# Fitting a minibinder to a helix and strand of a DUF7666 protein

How do you cover an oily patch that is bordered by charges? That is the problem posed by this site on a bacterial DUF7666 domain-containing protein. A helix and a neighbouring strand present leucines, valines and alanines, with acidic and basic side chains close by. Burying nonpolar surface is generally favourable, while taking water away from a charge is costly unless it finds a partner.

The target sequence: MIAYKGFSPGMVCREYQFRMGINVTDKANCRENGFHCAEDPLDCLTYYSDMDCAEYYIVEAGGDIDEDDVDSKIACTHLNIIKRLTVEEFFLHGLAYIVDHPKRNWNSKVQKGKGKACNGYVLVRGIDPAASGELNDILAFAKEDHATGNIIQVALTRVDGQKVLPGRWYGVDLKERQVSLI

The starting minibinder, 92 residues long: MKEVTLYIKVRVPSLSDAMQVILRLFAILNVFRHFFGQDEEGNYLIIIEFYSEDFDVGDLIRDQRHILPDGAEVTIREEDDDGNIKIESLTF

Predicted complex (target, then binder):
């Protein structure tokens, strides 16, 4: 099962030192013991929200697997750590989750219609999504088809102060939007 | 330093399939901006922007051709600090 996991620097989680490849433990009970990861990348931000101090990885959960119905969290006895993600890659995987599962309940970190970045990012989903941020913030967009609710367009950019300016509103085409939408 | 834009046209069945192309490209490039479109013929247009200093982008894309669907069209646009533009097109 492919999933995502956040760490403190050096692949540390709750003082456990992880390493690339397969890590093994004896028991897995969700929120109790075992190695934890998330099917939805955005759930990693619950515990690792400071992106300057976090590491994000694509992982594979195996062995004994335990899940609950609260969020996308998974407990497992075998955790294969596959690849470190850049912040941009991490949010691209977050967008890919939405594209693949448009009918699932929205993650609480997804903004509806429009939003300003907070804690370094905003991910906006809607018919005509609009986002704004400050220098170095991530703006991520998922445009819905009005008739079906499926995702028909995505975009991702960092506010660089050149092509995407701080404090300005942008749409999924990465063009500036009218201020009257605010 | 050069600003590089890739224009990648692919014919795949869905946005999910086009996302897989982008995810594979992000694995080899430090992309700072992307977006998708679909043309009138049903091709997905993937636009990826990144900065490059020392590597030949065309050679990198050719070396990684297995990540692109058959018939993919790639246009590489490089703009240097002086505003000079160089364009190269690849077909797979």
């Amino acid at each position: 099962m492919i999933a995502y996991k956040g760490f403190s620097p050096g692949m540390v989680c709750r003082e456990y030192q992880f390493r690339m490849g397969i890590n093994v433990t004896d028991k897995a009970n969700c929120r109790e013991n075992g190695f934890h990861c998330a099917e939805d990348p955005l759930d990693c931000l619950t515990y690792y929200s400071d992106m300057d101090c976090a590491e994000y990885y694509i992982v594979e959960a195996g062995g004994d697997i335990d899940e609950d119905d609260v969020d996308s969290k998974i407990a497992c006895t075998h955790l294969n750590i596959i690849k470190r993600l850049t912040v941009e890659e991490f949010f691209l995987h977050g967008l890919a989750y939405i594209v693949d599962h448009p009918k699932r309940n929205w993650n609480s970190k997804v903004q509806k219609g429009k939003g300003k970045a907070c804690n370094g990012y905003v991910l906006v989903r809607g018919i005509d999504p609009a986002a704004s941020g400050e220098l170095n913030d991530i703006l991520a967009f998922a445009k819905e088809d009005h008739a079906t609710g499926n995702i028909i367009q995505v975009a991702l950019t960092r506010v660089d102060g050149q092509k995407v300016l701080p404090g300005r509103w942008y749409g999924v085409d990465l063009k500036e939007r009218q201020v009257s939408l605010i | 330093m050069k600003e590089v834009t890739l224009y990648i046209k692919v014919r795949v069945p869905s946005l999910s399939d086009a996302m897989q192309v982008i995810l594979r490209l992000f694995a080899i490039l430090n992309v700072f901006r992307h977006f998708f479109g679909q043309d009138e013929e049903g091709n997905y247009l993937i636009i990826i922007e990144f900065y490059s200093e020392d590597f030949d982008v065309g050679d990198l894309i050719r070396d990684q051709r297995h990540i692109l669907p058959d018939g993919a069209e790639v246009t590489i646009r490089e703009e240097d600090d002086d505003g000079n533009i160089k364009i190269e097109s690849l077909t797979f």

All structures here are computer models, and every effect on binding is predicted from them rather than measured.

At the start, the binder's first helix lays L15, M19, I22, L23 and F26 along the target helix, and its S16 hydrogen-bonds to target D100. On the binder's second strand, H34 pairs backbone to backbone with target L156. Binder E3 and E49 form salt bridges with target K163. Each round edits the parent, meaning the best design so far, and is judged against it.

## Round 1: L15P/Y51F

How would you describe the impact of L15P/Y51F on binding?

Result: Negligible, the prediction says. The parent stays.

Binder L15 nestles against target V99, I151 and I152, whereas proline reaches only V99. On the binder's third strand, Y51 merely grazes target Q162, and phenylalanine finds no lasting partner. Proline often disturbs helices, and the contacts don't explain why it is tolerated here.

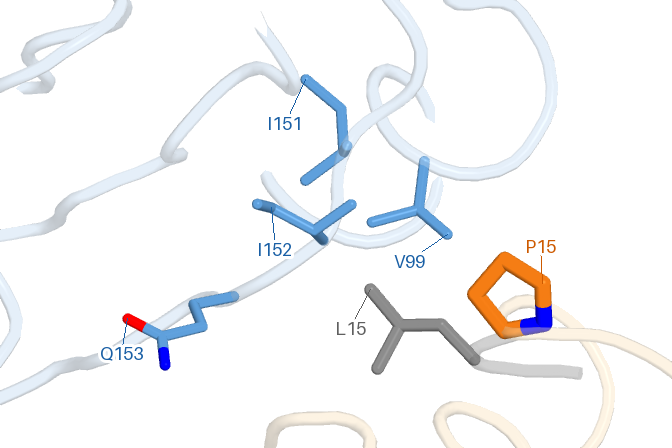
L15P beside target V99, I151 and I152, with the old side chain in gray, the new one in orange and target residues in blue. Only one of the repeated predictions is pictured each time, with dashes for its possible hydrogen bonds; a bond that most other predictions lack is treated as absent in the text.

## Round 2: S16D/F35L

Is the effect of S16D/F35L on affinity positive, negative, or null?

Result: Strongly negative, as predicted affinity falls far below the parent's. Neither edit is kept.

Aspartate replaces the serine's hydrogen bond to target D100 with a likely repulsion between acids. Binder position 35 shifts from target A155 to D173 and L174, and binder M19 loses target L95. The charge clash is a plausible cause, though the edits aren't tested separately.

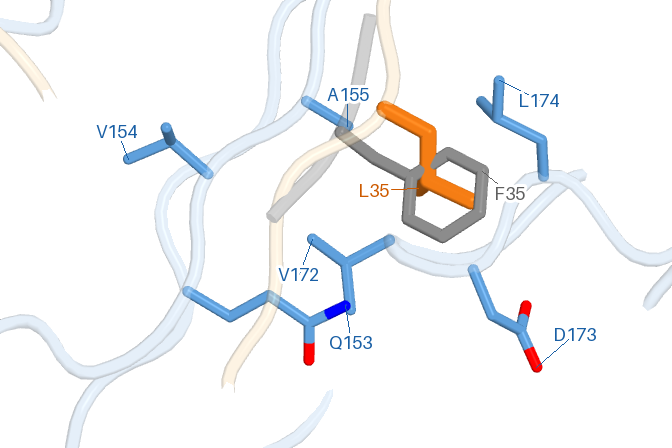
F35L among target A155, V172, D173 and L174.

## Round 3: L23D/R33I

What happens to affinity when L23D/R33I is introduced?

Result: Predicted affinity falls, and the parent stands.

Binder L23 covers target L92 and H93. Aspartate instead forms a salt bridge with target K83, but sits near the acidic E89. Binder R33 lies against target K163 despite their shared charge, while isoleucine only brushes target E88 and L92.

The whole binder shifts. It picks up some contacts, but its E3 loses the salt bridge and its L15 leaves target I151 and I152. The new contacts apparently fail to repay the old ones.

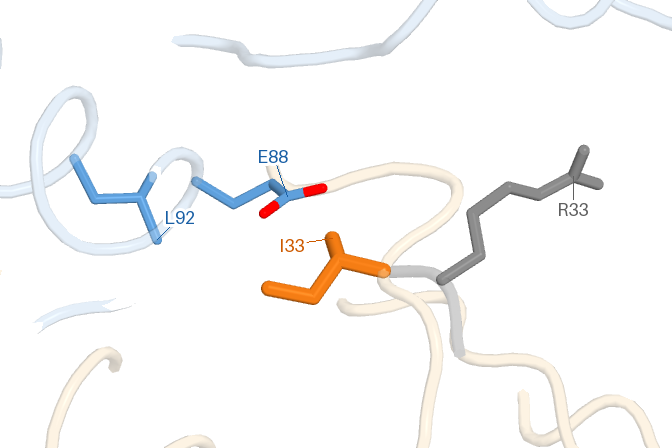
R33I near target E88 and L92, with the old binder overlaid on the new pose.

## Round 4: L15E

Does L15E improve, impair, or maintain binding?

Result: It is predicted to impair binding severely, and is dropped.

Leucine sits against target V99, I151 and I152, but with glutamate the model cannot place the binder reliably. Since proline is tolerated here, the likely trouble is putting a charge on this nonpolar patch, more than losing leucine itself.

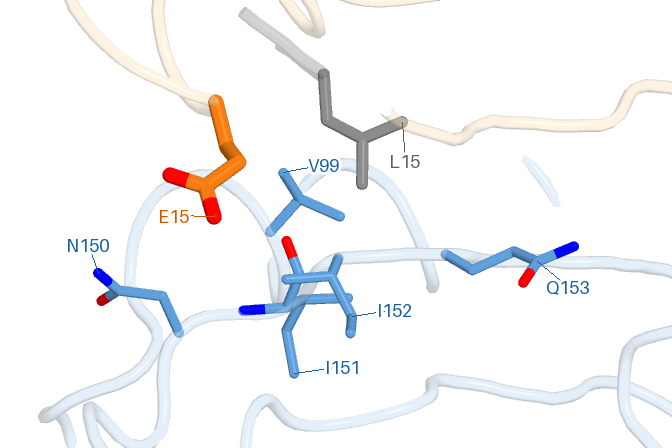
L15E with target V99, I151 and I152.

## Round 5: F32H/F36L

Would F32H/F36L make the binder better?

Result: Probably, yes. Predicted binding improves, and this becomes the parent.

Both edits lie on the binder's second strand. F36 only skims the target, whereas L36 rests on target V154 and makes a backbone hydrogen bond to it. Position 32 stays loosely engaged. Nearby, binder R33 gains a hydrogen bond to target T157, and binder F35 gains target Q153 and V172. The strands seem to pair more closely, though neither edit can claim that alone.

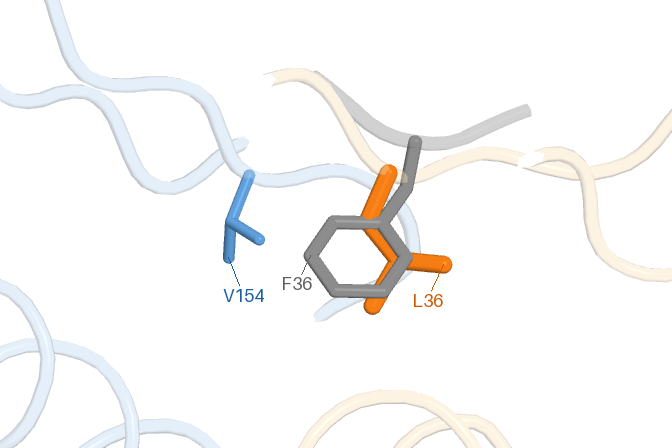
F36L next to target V154.

## Round 6: S16W/E49Y

What impact would you expect from S16W/E49Y?

Result: A large negative one on predicted binding. The parent is unchanged.

Tryptophan spreads over target A96, V99 and D100 but gives up the serine's hydrogen bond. Tyrosine, on the binder's third strand, forfeits the salt bridge to target K163. Binder R33 also loses its links to target T157 and D160, bonding to the L174 backbone instead. Added bulk appears a poor trade for these polar pairings.

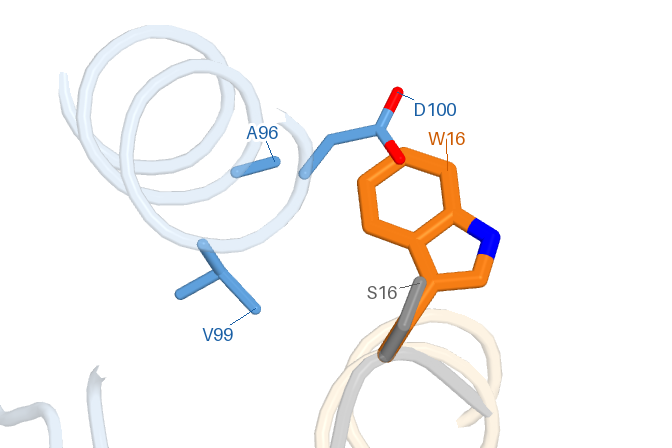
S16W against target A96, V99 and D100.

## Round 7: S16D/F26H

Is S16D/F26H positive, negative, or null for affinity?

Result: Negative in the model, by a wide margin. Both edits are discarded.

In the parent, binder S16 bonds to target D100, and binder F26 lies across target E88, E89 and L92. The variant has no dependable placement, so its contacts can't be read. S16D also features in round 2, which casts suspicion on an acid facing D100, but the more polar histidine may contribute.

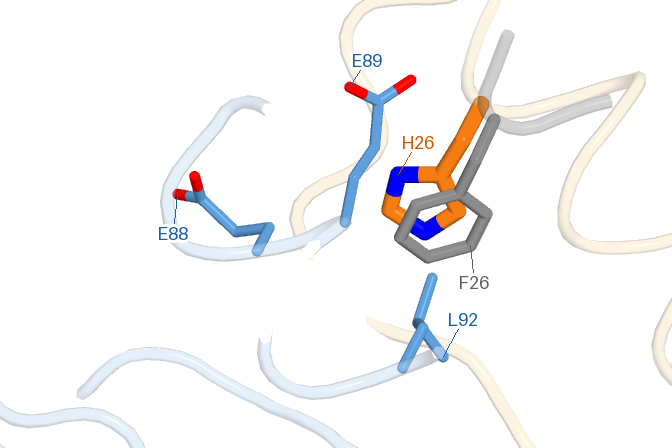
F26H with target E88, E89 and L92.

## Round 8: V31Y/L36Q

What does V31Y/L36Q do to affinity?

Result: Computed affinity holds steady, so the parent stays.

V31, in a binder loop, hardly reaches target E88, and tyrosine makes no consistent contact. Glutamine at 36 loses the packing and backbone bond to target V154, while binder M19 trades target L92 for V99. The pairing at position 36 therefore looks dispensable in this setting.

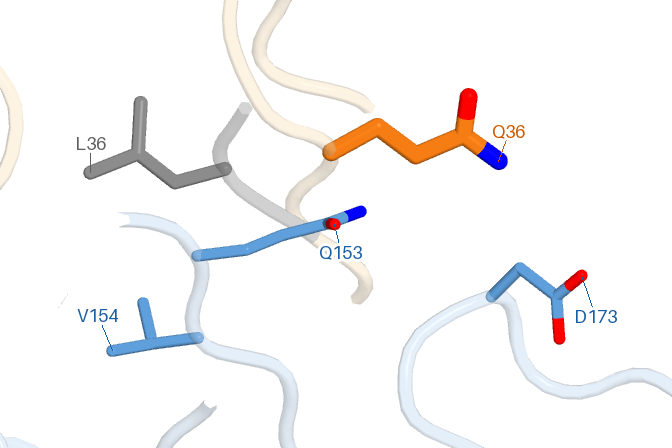
L36Q near target Q153, V154 and D173.

## Round 9: L15P/L23A

Would you estimate that L15P/L23A improves, impairs, or maintains binding?

Result: It greatly impairs predicted binding and is not carried forward.

The binder helix loses both the leucine on target V99, I151 and I152 and the one on target L92 and H93, and no trustworthy complex emerges. L15P is tolerated in round 1, on an earlier parent, so the cost may come from L23A or from weakening both spots together.

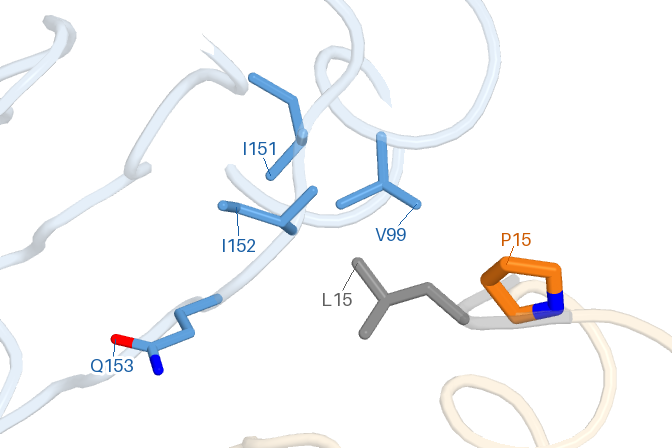
L15P near target V99, I151 and I152, with the variant overlaid on the earlier design's pose.

## Round 10: F35Q/L36F

Would the binder be better with F35Q/L36F?

Result: Probably not; predicted binding is worse. The parent remains.

Binder F35 spans target Q153, V172 and D173, while glutamine contacts only L174. Phenylalanine at 36 keeps both the packing and the backbone bond to target V154, so that pairing doesn't require leucine. Losing the ring at 35 is the likelier cost.

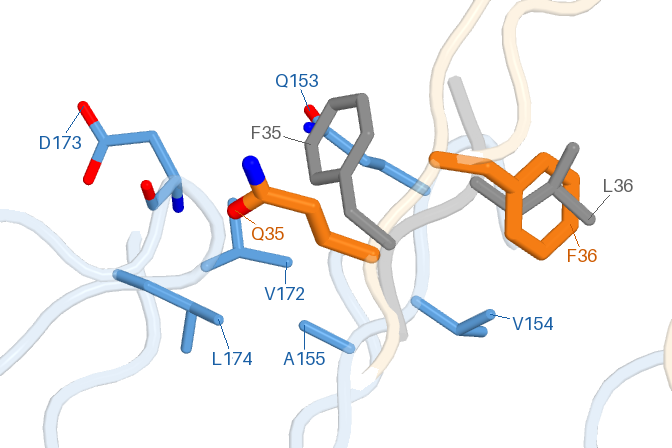
F35Q/L36F among target Q153, V154, V172, D173 and L174.

## Round 11: H34V

How would you describe the impact of H34V?

Result: Positive for predicted binding. This is the new parent.

Binder H34 touches target L92, V154, A155 and L156, where helix meets strand. Valine keeps the backbone bond and side-chain contact with L156, although binder L36 eases off target V154. Contacts alone don't explain the gain. Plausibly, a nonpolar residue that favours strands suits this oily spot better than a polar ring.

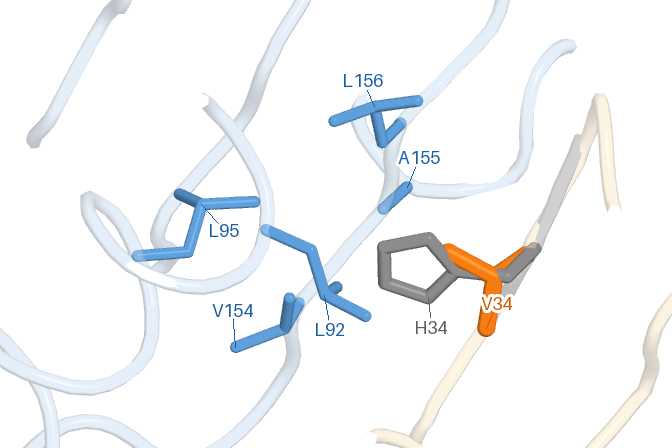
H34V beside target L92, L95, V154 and L156.

## Round 12: R33H/F35V

Is the effect of R33H/F35V positive, negative, or null?

Result: Negative for modelled affinity, so neither edit stays.

Histidine preserves the arginine's hydrogen bond to target T157 but not its salt bridge with D160. Valine at 35 abandons target Q153, V172 and D173 for L174. That echoes round 10 and again suggests the ring matters, though the edit at 33 may share the blame.

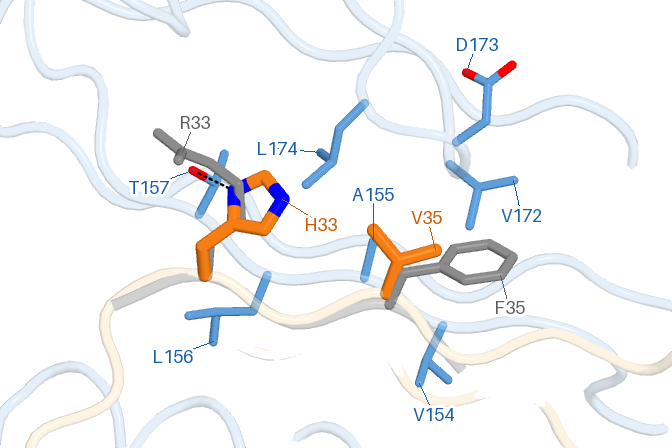
R33H/F35V with target T157, V172, D173 and L174.

## Round 13: I22V

What happens to affinity with I22V?

Result: It is predicted to hold steady, and the parent is retained.

Isoleucine and valine both reach from the binder helix to target L92. The extra carbon of isoleucine seems to add little.

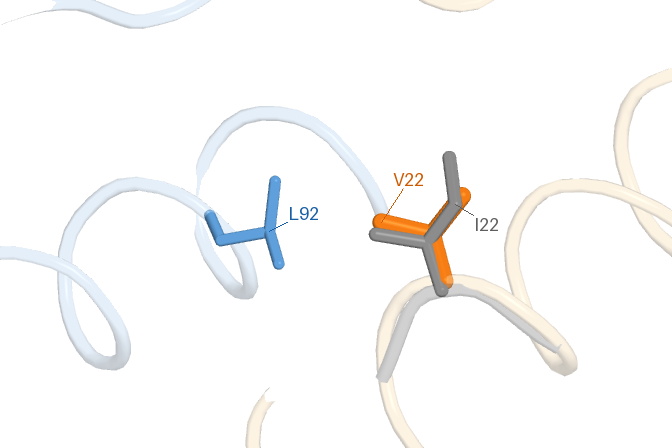
I22V next to target L92.

## Round 14: I22L/L36I

Does I22L/L36I improve, impair, or maintain binding?

Result: It maintains predicted binding, leaving the parent in place.

Leucine at 22 still meets target L92. Isoleucine at 36 keeps the backbone bond to target V154 and adds side-chain contact there, while binder M19 regains target V99. Both edited positions appear relaxed about the exact shape of a hydrocarbon side chain.

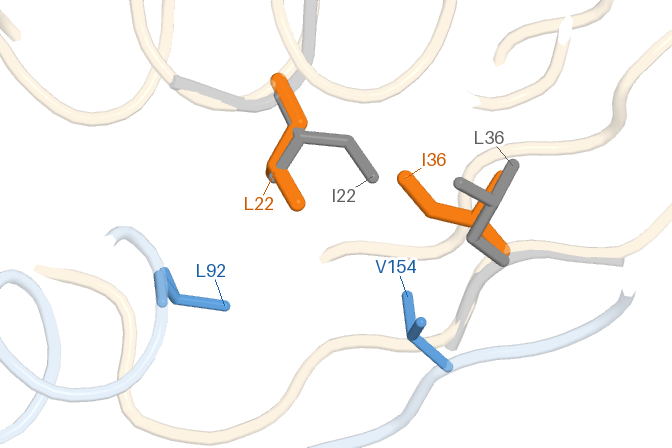
I22L/L36I with target L92 and V154.

## Round 15: F35Y/L45I

Would F35Y/L45I make the binder better?

Result: Probably not; computed binding looks unchanged. The parent carries on.

Tyrosine holds its ring against target V172 and D173, though it lets go of Q153. Position 45, on the binder's third strand, has no stable target contact either way. This fits a preference for an aromatic residue at 35.

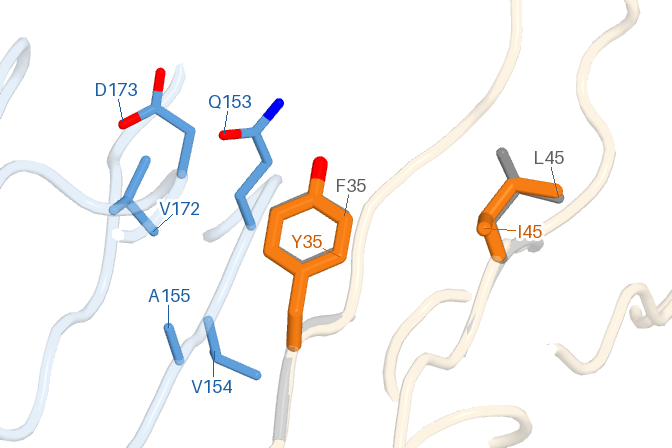
F35Y/L45I, shown with target Q153, V172 and D173.

## Round 16: F26A/H32W

What impact does F26A/H32W have on binding?

Result: A positive one, according to the prediction. Both edits are kept.

Alanine gives up most of the phenylalanine's contact with target E88, E89 and L92. Meanwhile, where binder H32 only grazed the target, tryptophan lies against target R158, D160 and K163 and makes a backbone hydrogen bond to R158. Binder R33 loses its bonds to target T157 and D160, but also escapes the like charge of K163. Longer strand pairing and the broad indole ring plausibly outweigh the losses, although neither edit is tested alone.

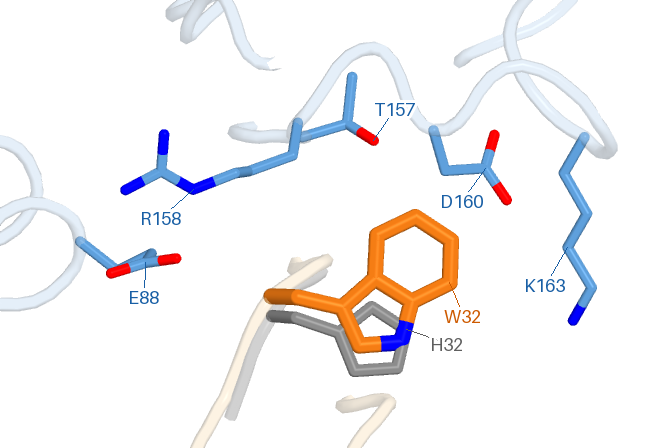
H32W among target T157, R158, D160 and K163.

## The best design

The round 16 design is the best overall. It carries F26A/F32W/H34V/F36L relative to the start, is predicted to bind far better, and has a confidently modelled interface.

Its sequence: MKEVTLYIKVRVPSLSDAMQVILRLAAILNVWRVFLGQDEEGNYLIIIEFYSEDFDVGDLIRDQRHILPDGAEVTIREEDDDGNIKIESLTF

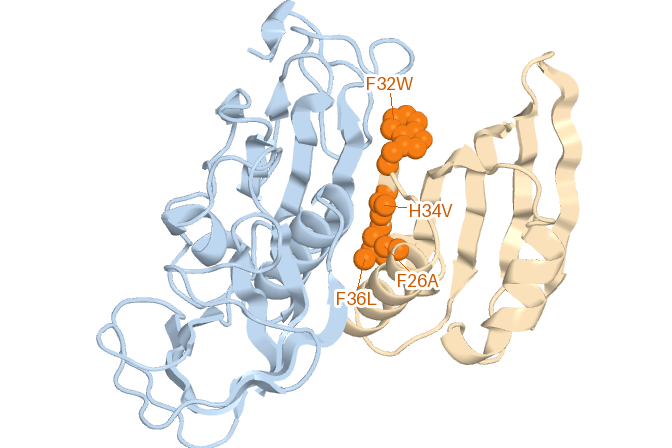
The final complex, with the target in pale blue, the binder in pale orange and side chains that differ from the start as orange spheres.

## What this target wants

The predictions favour a nonpolar helix face, with binder L15, M19, I22 and L23 covering the target surface around L92, A96 and V99. Position 22 accepts isoleucine, valine or leucine, and 26 can be small, at least alongside W32. At 16, they favour a small, neutral hydrogen-bonding partner for target D100.

They also favour a binder strand whose positions 32, 34 and 36 pair with the backbones of target R158, L156 and V154. The best version has tryptophan at 32, arginine at 33, valine at 34 and an aromatic ring at 35, while 36 is permissive. Binder E3 and E49 supply acids for target K163.

The clearest thing to avoid is an acid at binder position 15. On the less certain evidence of paired edits, the predictions also disfavour acid or bulk at 16, acid or alanine at 23, and losing the arginine at 33, the ring at 35 or the acid at 49.